Engineering a minibinder against a DUF3617 family protein

The target was a DUF3617 family protein from Hyphomicrobiales.

Target sequence: MLYRLALATLLIATVPALAQPRAAERRSTDFAGQWASQPGGRAGVEIRVSGHQIEAREVFTTRTASSCGTRGGGQVNGLTANIRFQGICADGRTTSDTRCTVTLETRDRIKTSCRNGHTAVLHRVGR

Starting binder sequence: MNIAEFIKKAISDLKNEKNKDENTEKAIKFLEKILEGVEAGDPDYELMAEARDFASKHKMDDVESVSMTLLIFA

In silico complex, binder last:
Amino acid sequence: MLYRLALATLLIATVPALAQPRAAERRSTDFAGQWASQPGGRAGVEIRVSGHQIEAREVFTTRTASSCGTRGGGQVNGLTANIRFQGICADGRTTSDTRCTVTLETRDRIKTSCRNGHTAVLHRVGR
Amino acid sequence: MNIAEFIKKAISDLKNEKNKDENTEKAIKFLEKILEGVEAGDPDYELMAEARDFASKHKMDDVESVSMTLLIFA
């Protein structure tokens, strides 16, 4: 038993470079991209990450461009982010907001839970 | 609540308002059509944006909030 621990200690000291971590399964930057409610579906939201800042926006084009565009902003910590979504209108008015907790379950799957009771799973469909 | 349940609750809340008016009935019609698309697996983002703009114009905060949520998560 003890000599096996000594061998493991030597291997730890000599092997760490060869046993370098495989690419992290998930990172906070993996929130970035385009996301849809269905796998392979039409993107509904685009997410950008910069440091601990996270931004989201609706990504479809509508002919009601004189209306409000929904945007989100917040903070990411590890695989979890807190995002405040609200509409920002062409006349400068803002809508009521909703606050959501989002979790990166895999590189291609986000789970959301919002204060208004809505929950969703989003699937990566781009970038 | 999933997205279909979320819309159904919004419709139910509007139908149960005591002081419904023409705008309440229009909001219900918006959400019913949106629900049809969602249940068919074909979300109508144009209709969601129209519902948000209608709700905003008529100061219907709950409908506006529902429509905004749909535009991000549906």
């Amino acid at each position: 038993m003890l000599y096996r621990l000594a061998l493991a200690t030597l291997l730890i000291a000599t092997v760490p470079a060869l046993a370098q971590p495989r690419a992290a399964e998930r990172r906070s930057t993996d929130f970035a991209g385009q996301w849809a409610s269905q796998p392979g579906g039409r993107a509904g939201v685009e997410i950008r990450v910069s440091g601990h800042q996270i931004e989201a926006r609706e990504v479809f084009t509508t002919r009601t461009a004189s209306s409000c565009g929904t945007r989100g902003g917040g903070q990411v910590n590890g695989l979890t982010a807190n995002i405040r979504f609200q509409g920002i209108c062409a006349d400068g008015r803002t809508t009521s907001d909703t606050r959501c907790t989002v979790t990166l379950e895999t590189r291609d799957r986000i789970k959301t839970s919002c204060r208004n009771g809505h929950t969703a799973v989003l699937h990566r469909v781009g970038r | 609540m999933n997205i279909a349940e979320f819309i159904k609750k919004a419709i139910s809340d509007l139908k149960n308002e005591k002081n419904k008016d023409e705008n309440t009935e229009k909001a219900i019609k918006f959400l019913e059509k949106i629900l049809e698309g969602v249940e068919a697996g074909d979300p109508d983002y144009e209709l969601m944006a129209e519902a948000r703009d209608f709700a905003s114009k008529h100061k219907m905060d709950d409908v506006e909030s529902v429509s905004m949520t749909l535009l991000i998560f549906a």

All structures and changes in binding described here were predicted by computation, and none was confirmed by measurement.

The first step, S56H+M68Q, looked like a large upgrade in predicted binding. On binder helix 3, Ser56 had only hydrogen-bonded to target Arg93, whereas His56 also bonded to target Asp91 and lay against Cys68 and Cys89. On helix 4, Met68 had rested on target Thr70 and Gly87. Gln68 added hydrogen bonds to the target's Thr95 and Thr98 and the backbone of Gly87 and Ser96. Both side chains plausibly suited these polar surroundings, although their contributions could not be separated. This variant became the current lead.

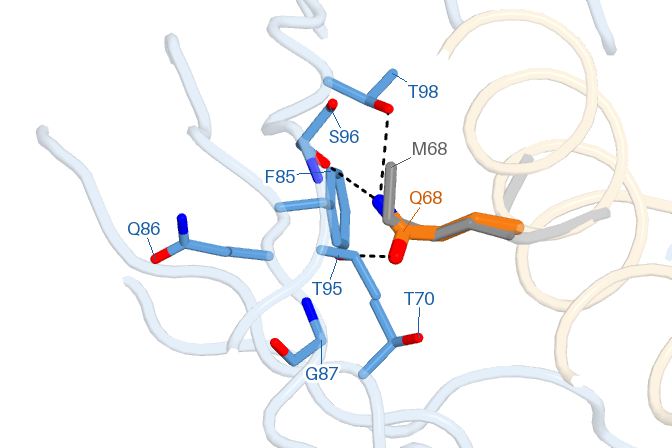
M68Q near target Thr70, Gly87, Thr95, Ser96 and Thr98, with the old side chain gray, the new one orange and target residues blue. These views use one predicted model apiece and draw its polar contacts as dashes; the text goes by what most predictions agree on, which may be fewer bonds.

With E46R+F73L, the computed affinity fell, and the pair was set aside. Glu46 on binder helix 3 had formed a salt bridge with target Arg63, but arginine, sharing that residue's charge, found no lasting partner. Phe73 on helix 4 had occupied a largely hydrophobic patch around target Phe85, where the smaller leucine no longer reached Cys114 or Leu122. Either loss could have mattered.

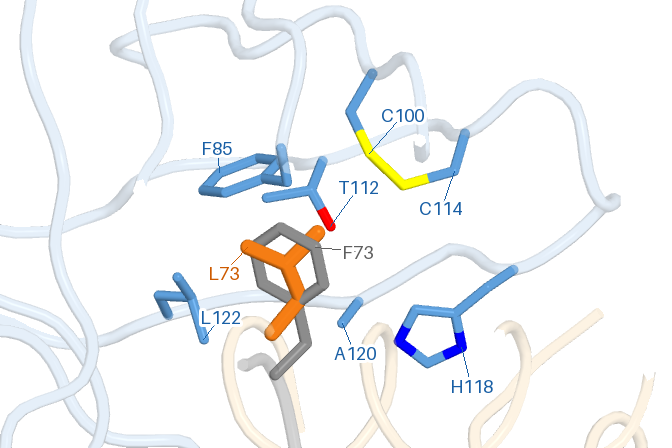
F73L among target Phe85, Cys100, Thr112, Cys114, His118 and Leu122.

Engineering F6A+L71R into the binder gave a far looser predicted partner, so neither edit was kept. On helix 1, alanine gave up the contacts of Phe6 with target Asn116 and His118. On helix 4, Arg71 stayed against target Phe60, as leucine had, and added a bond to its backbone and a salt bridge with target Glu58. Meanwhile, binder His56 lost its hydrogen bonds to target Arg93. The new polar contacts apparently did not repay the costs.

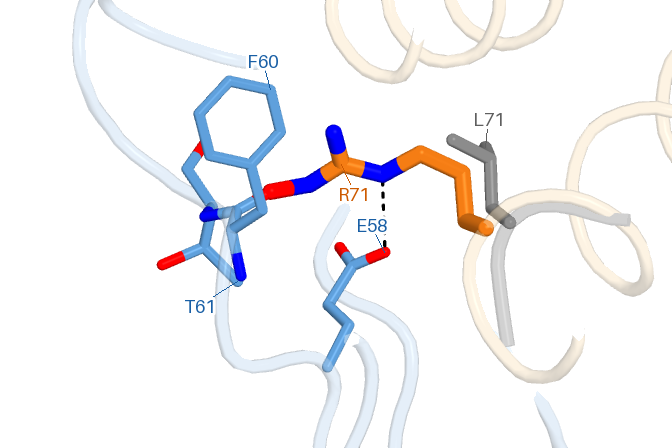
L71R beside target Glu58, Phe60 and Thr61.

The next step, S65E, was predicted to enhance binding. Ser65 on binder helix 4 had only grazed target Thr98 and Asn116. The longer glutamate lay along target Asp97 and Thr98 and hydrogen-bonded to Asn116. That bond may have helped, and no salt bridge suggested a role for the charge itself. The edit joined the current lead.

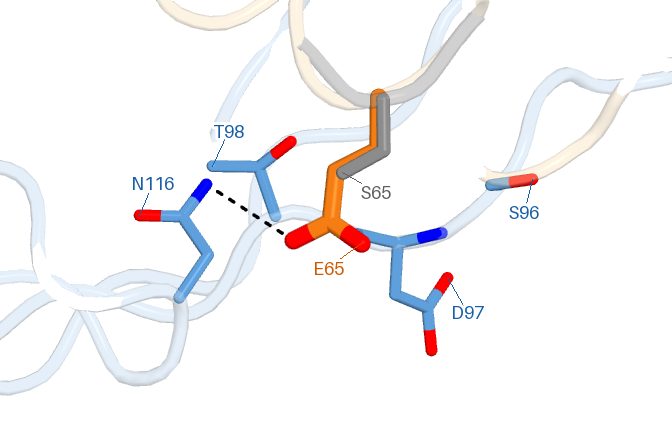
S65E beside target Asp97, Thr98 and Asn116.

The M1E+D53N variant was dropped, with far worse modelled binding. The binder's N-terminal Met1 had paired backbone to backbone with a target strand at Gly117 and Thr119, while Glu1 merely brushed target Val121. On helix 3, Asn53 lost the hydrogen bonds that aspartate had made to the target's loop residues Ser66 and Ser67. Both attachments disappeared together, so this step alone could not assign the blame.

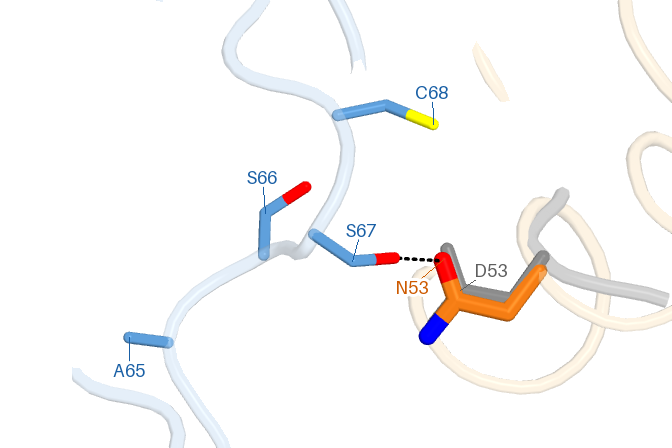
D53N near target Ser66, Ser67 and Cys68.

In silico, E65S+L71F looked like a wash and was not carried forward. Binder Ser65 now hydrogen-bonded to target Thr98 and Asn116, suggesting that a short polar residue could also serve there. Binder Phe71 extended its contacts from target Phe60 to Glu58 and Thr62, but nearby binder Phe73 lost touch with target Cys100 and His118. Gains and losses may have cancelled.

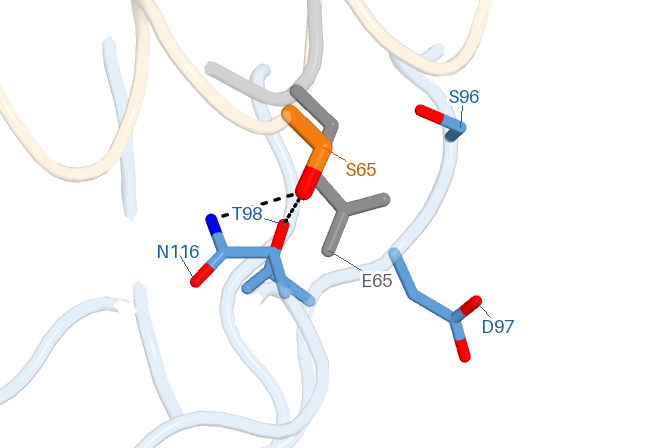
E65S beside target Asp97, Thr98 and Asn116.

With H56Y+Q68M, the predicted affinity fell sharply, and the current lead stood. Binder Tyr56 retained most of the histidine's contacts, including side-chain bonds to target Asp91 and Arg93. Binder Met68 fitted against target Thr70, Phe85 and their neighbours, but made none of the glutamine's hydrogen bonds, and binder Glu64 lost its bonds to target Ser96. As in the first step, the polar network around Gln68 seemed important, although position 56 had again changed alongside it.

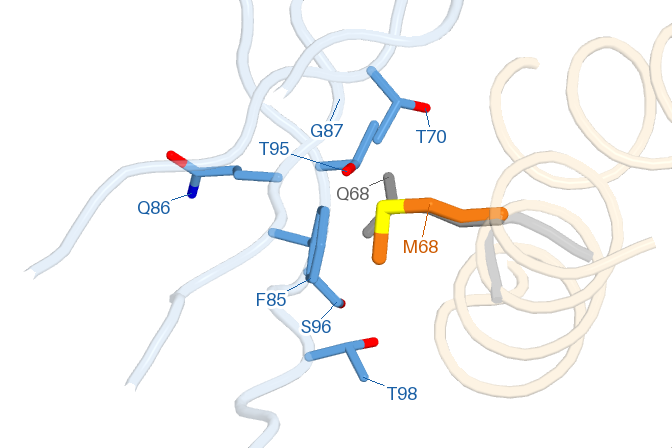
Q68M among target Thr70, Phe85, Gly87, Thr95, Ser96 and Thr98.

Introducing I3T+I72L made the binder a tighter predicted partner. On helix 1, Ile3 had scarcely met target His118, whereas threonine hydrogen-bonded to it. On helix 4, Leu72 preserved the isoleucine's contacts with target Thr70 and Phe85 and also reached Glu58. The added hydroxyl, the different branching or both may have improved the fit, and both edits entered the current lead.

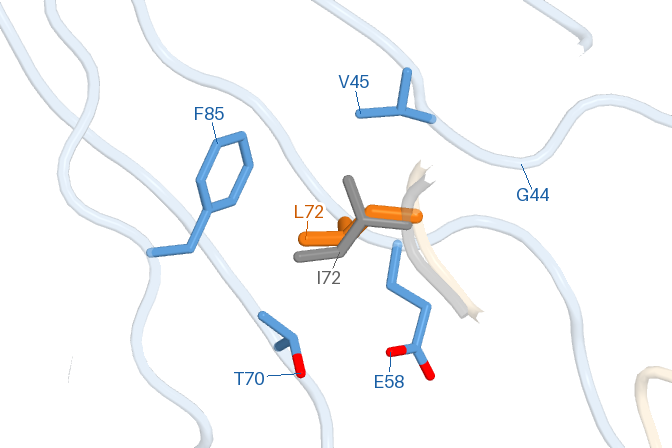
I72L near target Val45, Glu58, Thr70 and Phe85.

For D53N+K59I, the prediction was no appreciable effect on binding, and neither edit was retained. Binder Asn53 lost the bond to target Ser66 but this time held on to Ser67. In the loop after binder helix 3, Ile59 made only glancing contact with target Arg93, against which lysine had rested. Because asparagine was tolerated here, M1E became the likelier cause of the earlier large loss, although the backgrounds differed.

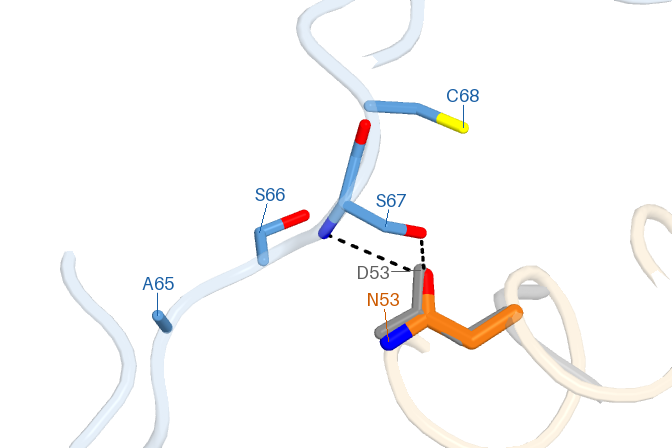
D53N beside target Ala65, Ser66 and Ser67.

The E46S variant brought neither gain nor loss in computed binding and was left aside. Binder Glu46 had lain against target Thr62 and Arg63 and bonded to the latter's backbone, while serine only skimmed target Thr64. Those loop contacts therefore seemed dispensable. The earlier E46R+F73L result probably owed more to the added positive charge or the missing ring than to the removal of glutamate.

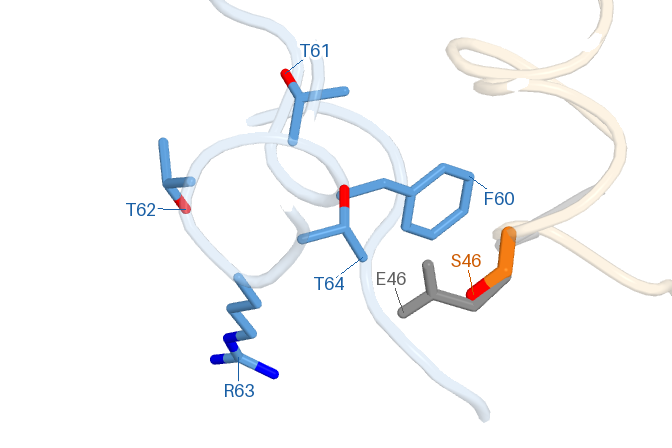
E46S near target Thr62, Arg63 and Thr64.

When modelled, K59M+E65D looked level with the current lead, which stayed in place. Binder Met59 leaned on target Arg93 as lysine had, and binder Asp65 hydrogen-bonded to target Thr98 and Asn116. Each replacement appeared to preserve its predecessor's role.

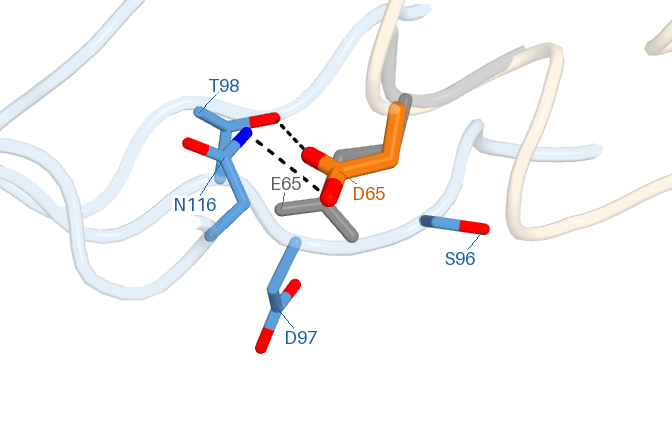
E65D beside target Asp97, Thr98 and Asn116.

With E46D, the expected affinity stayed about where it was, and the edit was not adopted. Although shorter by a methylene group, binder Asp46 still touched target Thr62 and Arg63 and kept the backbone hydrogen bond, consistent with a position that placed little demand on length.

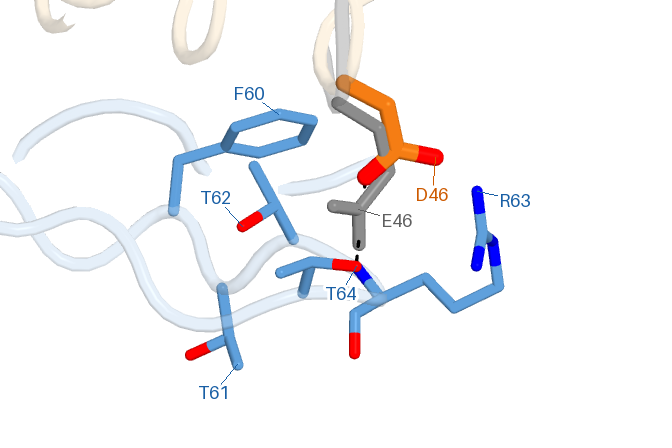
E46D near target Thr62, Arg63 and Thr64.

Building in E65S alone left the binder an essentially unchanged partner in the prediction, so Glu65 remained. Serine gave up the contact with target Thr98 but still hydrogen-bonded to Asn116. The opposite edit had been favorable in an earlier background, where serine lacked that bond. The bond may thus have mattered more than the residue supplying it.

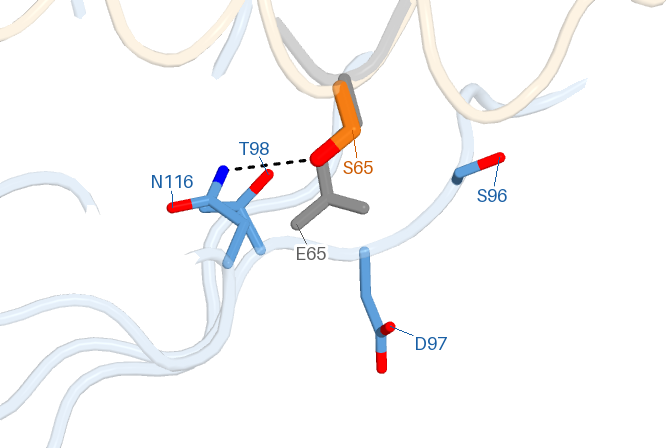
E65S near target Ser96, Thr98 and Asn116.

R52K was predicted to do little to binding and was not kept. Arg52 on binder helix 3 had formed a salt bridge with target Glu58 and hydrogen bonds to target Ser66, Thr70 and the Cys68 backbone. Lysine reproduced all of these except the bond to Ser66, suggesting that either long, positive side chain could serve.

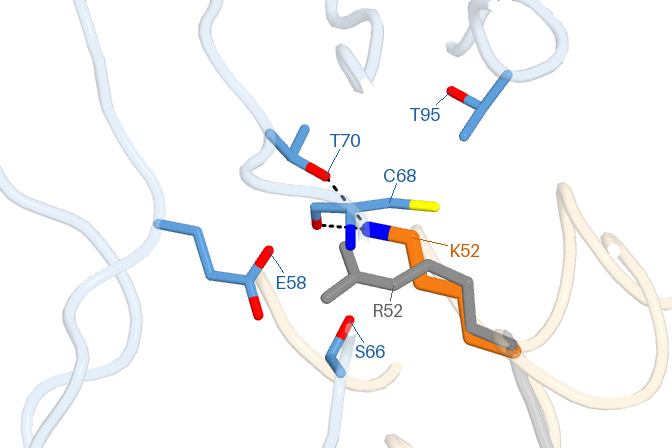
R52K among target Glu58, Ser66, Cys68 and Thr70.

The Y45F+K59E variant showed no computed gain or loss, leaving the current lead unchanged. On binder helix 3, Phe45 stayed against target Arg42 and Phe60 and also met Ala43 and Gly44, so the tyrosine hydroxyl seemed unnecessary. Binder Glu59 hardly engaged target Arg93, despite their opposite charges. Nearby, binder Glu46 traded some loop contacts for a salt bridge with target Arg42.

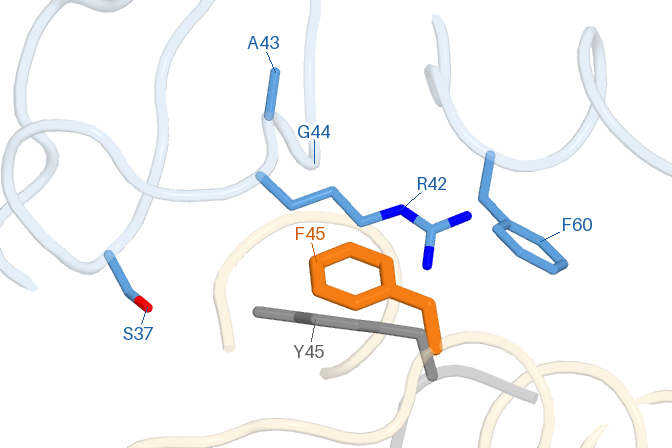
Y45F beside target Arg42, Ala43, Gly44 and Phe60.

In silico, A49H+D53Y looked like an even trade and was not taken up. On binder helix 3, His49 settled against target Thr62, which alanine had only just reached, while Tyr53 abandoned target Ser66 and Ser67. Either the new contact compensated, or the aspartate's hydrogen bonds had contributed little.

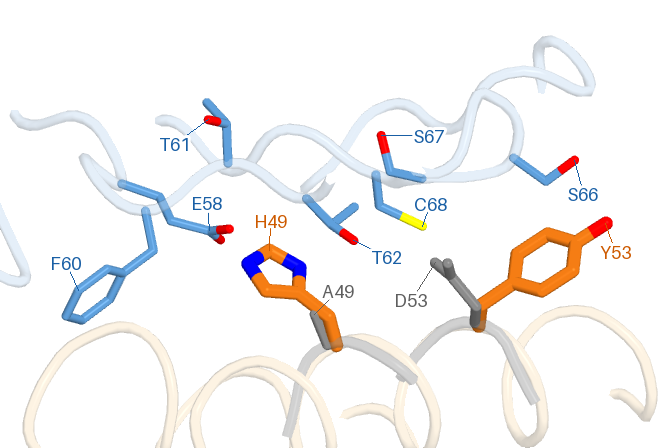
A49H+D53Y near target Thr62, Ser66 and Ser67.

The best design overall carried I3T+S56H+S65E+M68Q+I72L. Its predicted binding was far better than that of the starting binder, and its interface was modelled with confidence.

Final binder sequence: MNTAEFIKKAISDLKNEKNKDENTEKAIKFLEKILEGVEAGDPDYELMAEARDFAHKHKMDDVEEVSQTLLLFA

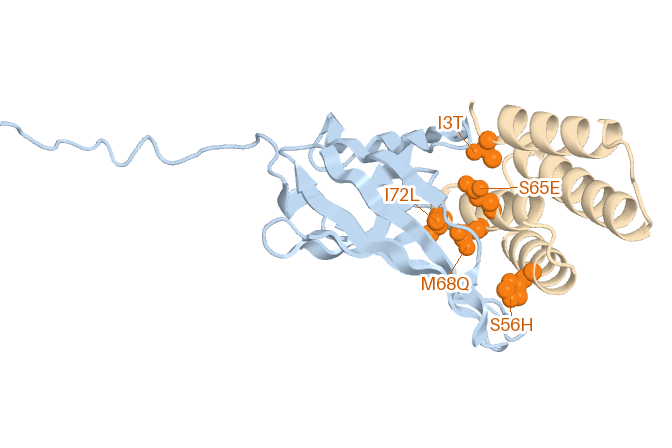
The whole final complex, with the target pale blue, the binder pale orange and side chains that differ from the start as orange spheres.

Taken together, the predictions favored a binder whose helices 3 and 4 combined hydrogen bonding with hydrophobic fit. The strongest preference was for the binder pair His56 and Gln68, the first facing target Asp91 and Arg93 and the second bonding among target Thr70, Thr95, Ser96 and Thr98. Binder Leu72 and the aromatic Phe73 covered the patch around target Phe85. At the binder's N-terminal end, the Met1 backbone, the Thr3 hydroxyl and the Phe6 ring held the target segment from Asn116 to Thr119, with Thr3 favored jointly with Leu72.

Elsewhere in the binder, the predictions accepted either aromatic residue tried at 45, either positive residue at 52 opposite target Glu58, and a polar residue at 65 able to bond to target Asn116. Positions 46, 53 and 59 tolerated several replacements. The changes to avoid, each seen only as a pair, were H56Y+Q68M, M1E+D53N, F6A+L71R and E46R+F73L, which respectively removed the glutamine's hydrogen bonds, the N-terminal backbone pairing and, in the last two, an aromatic ring seated on the target.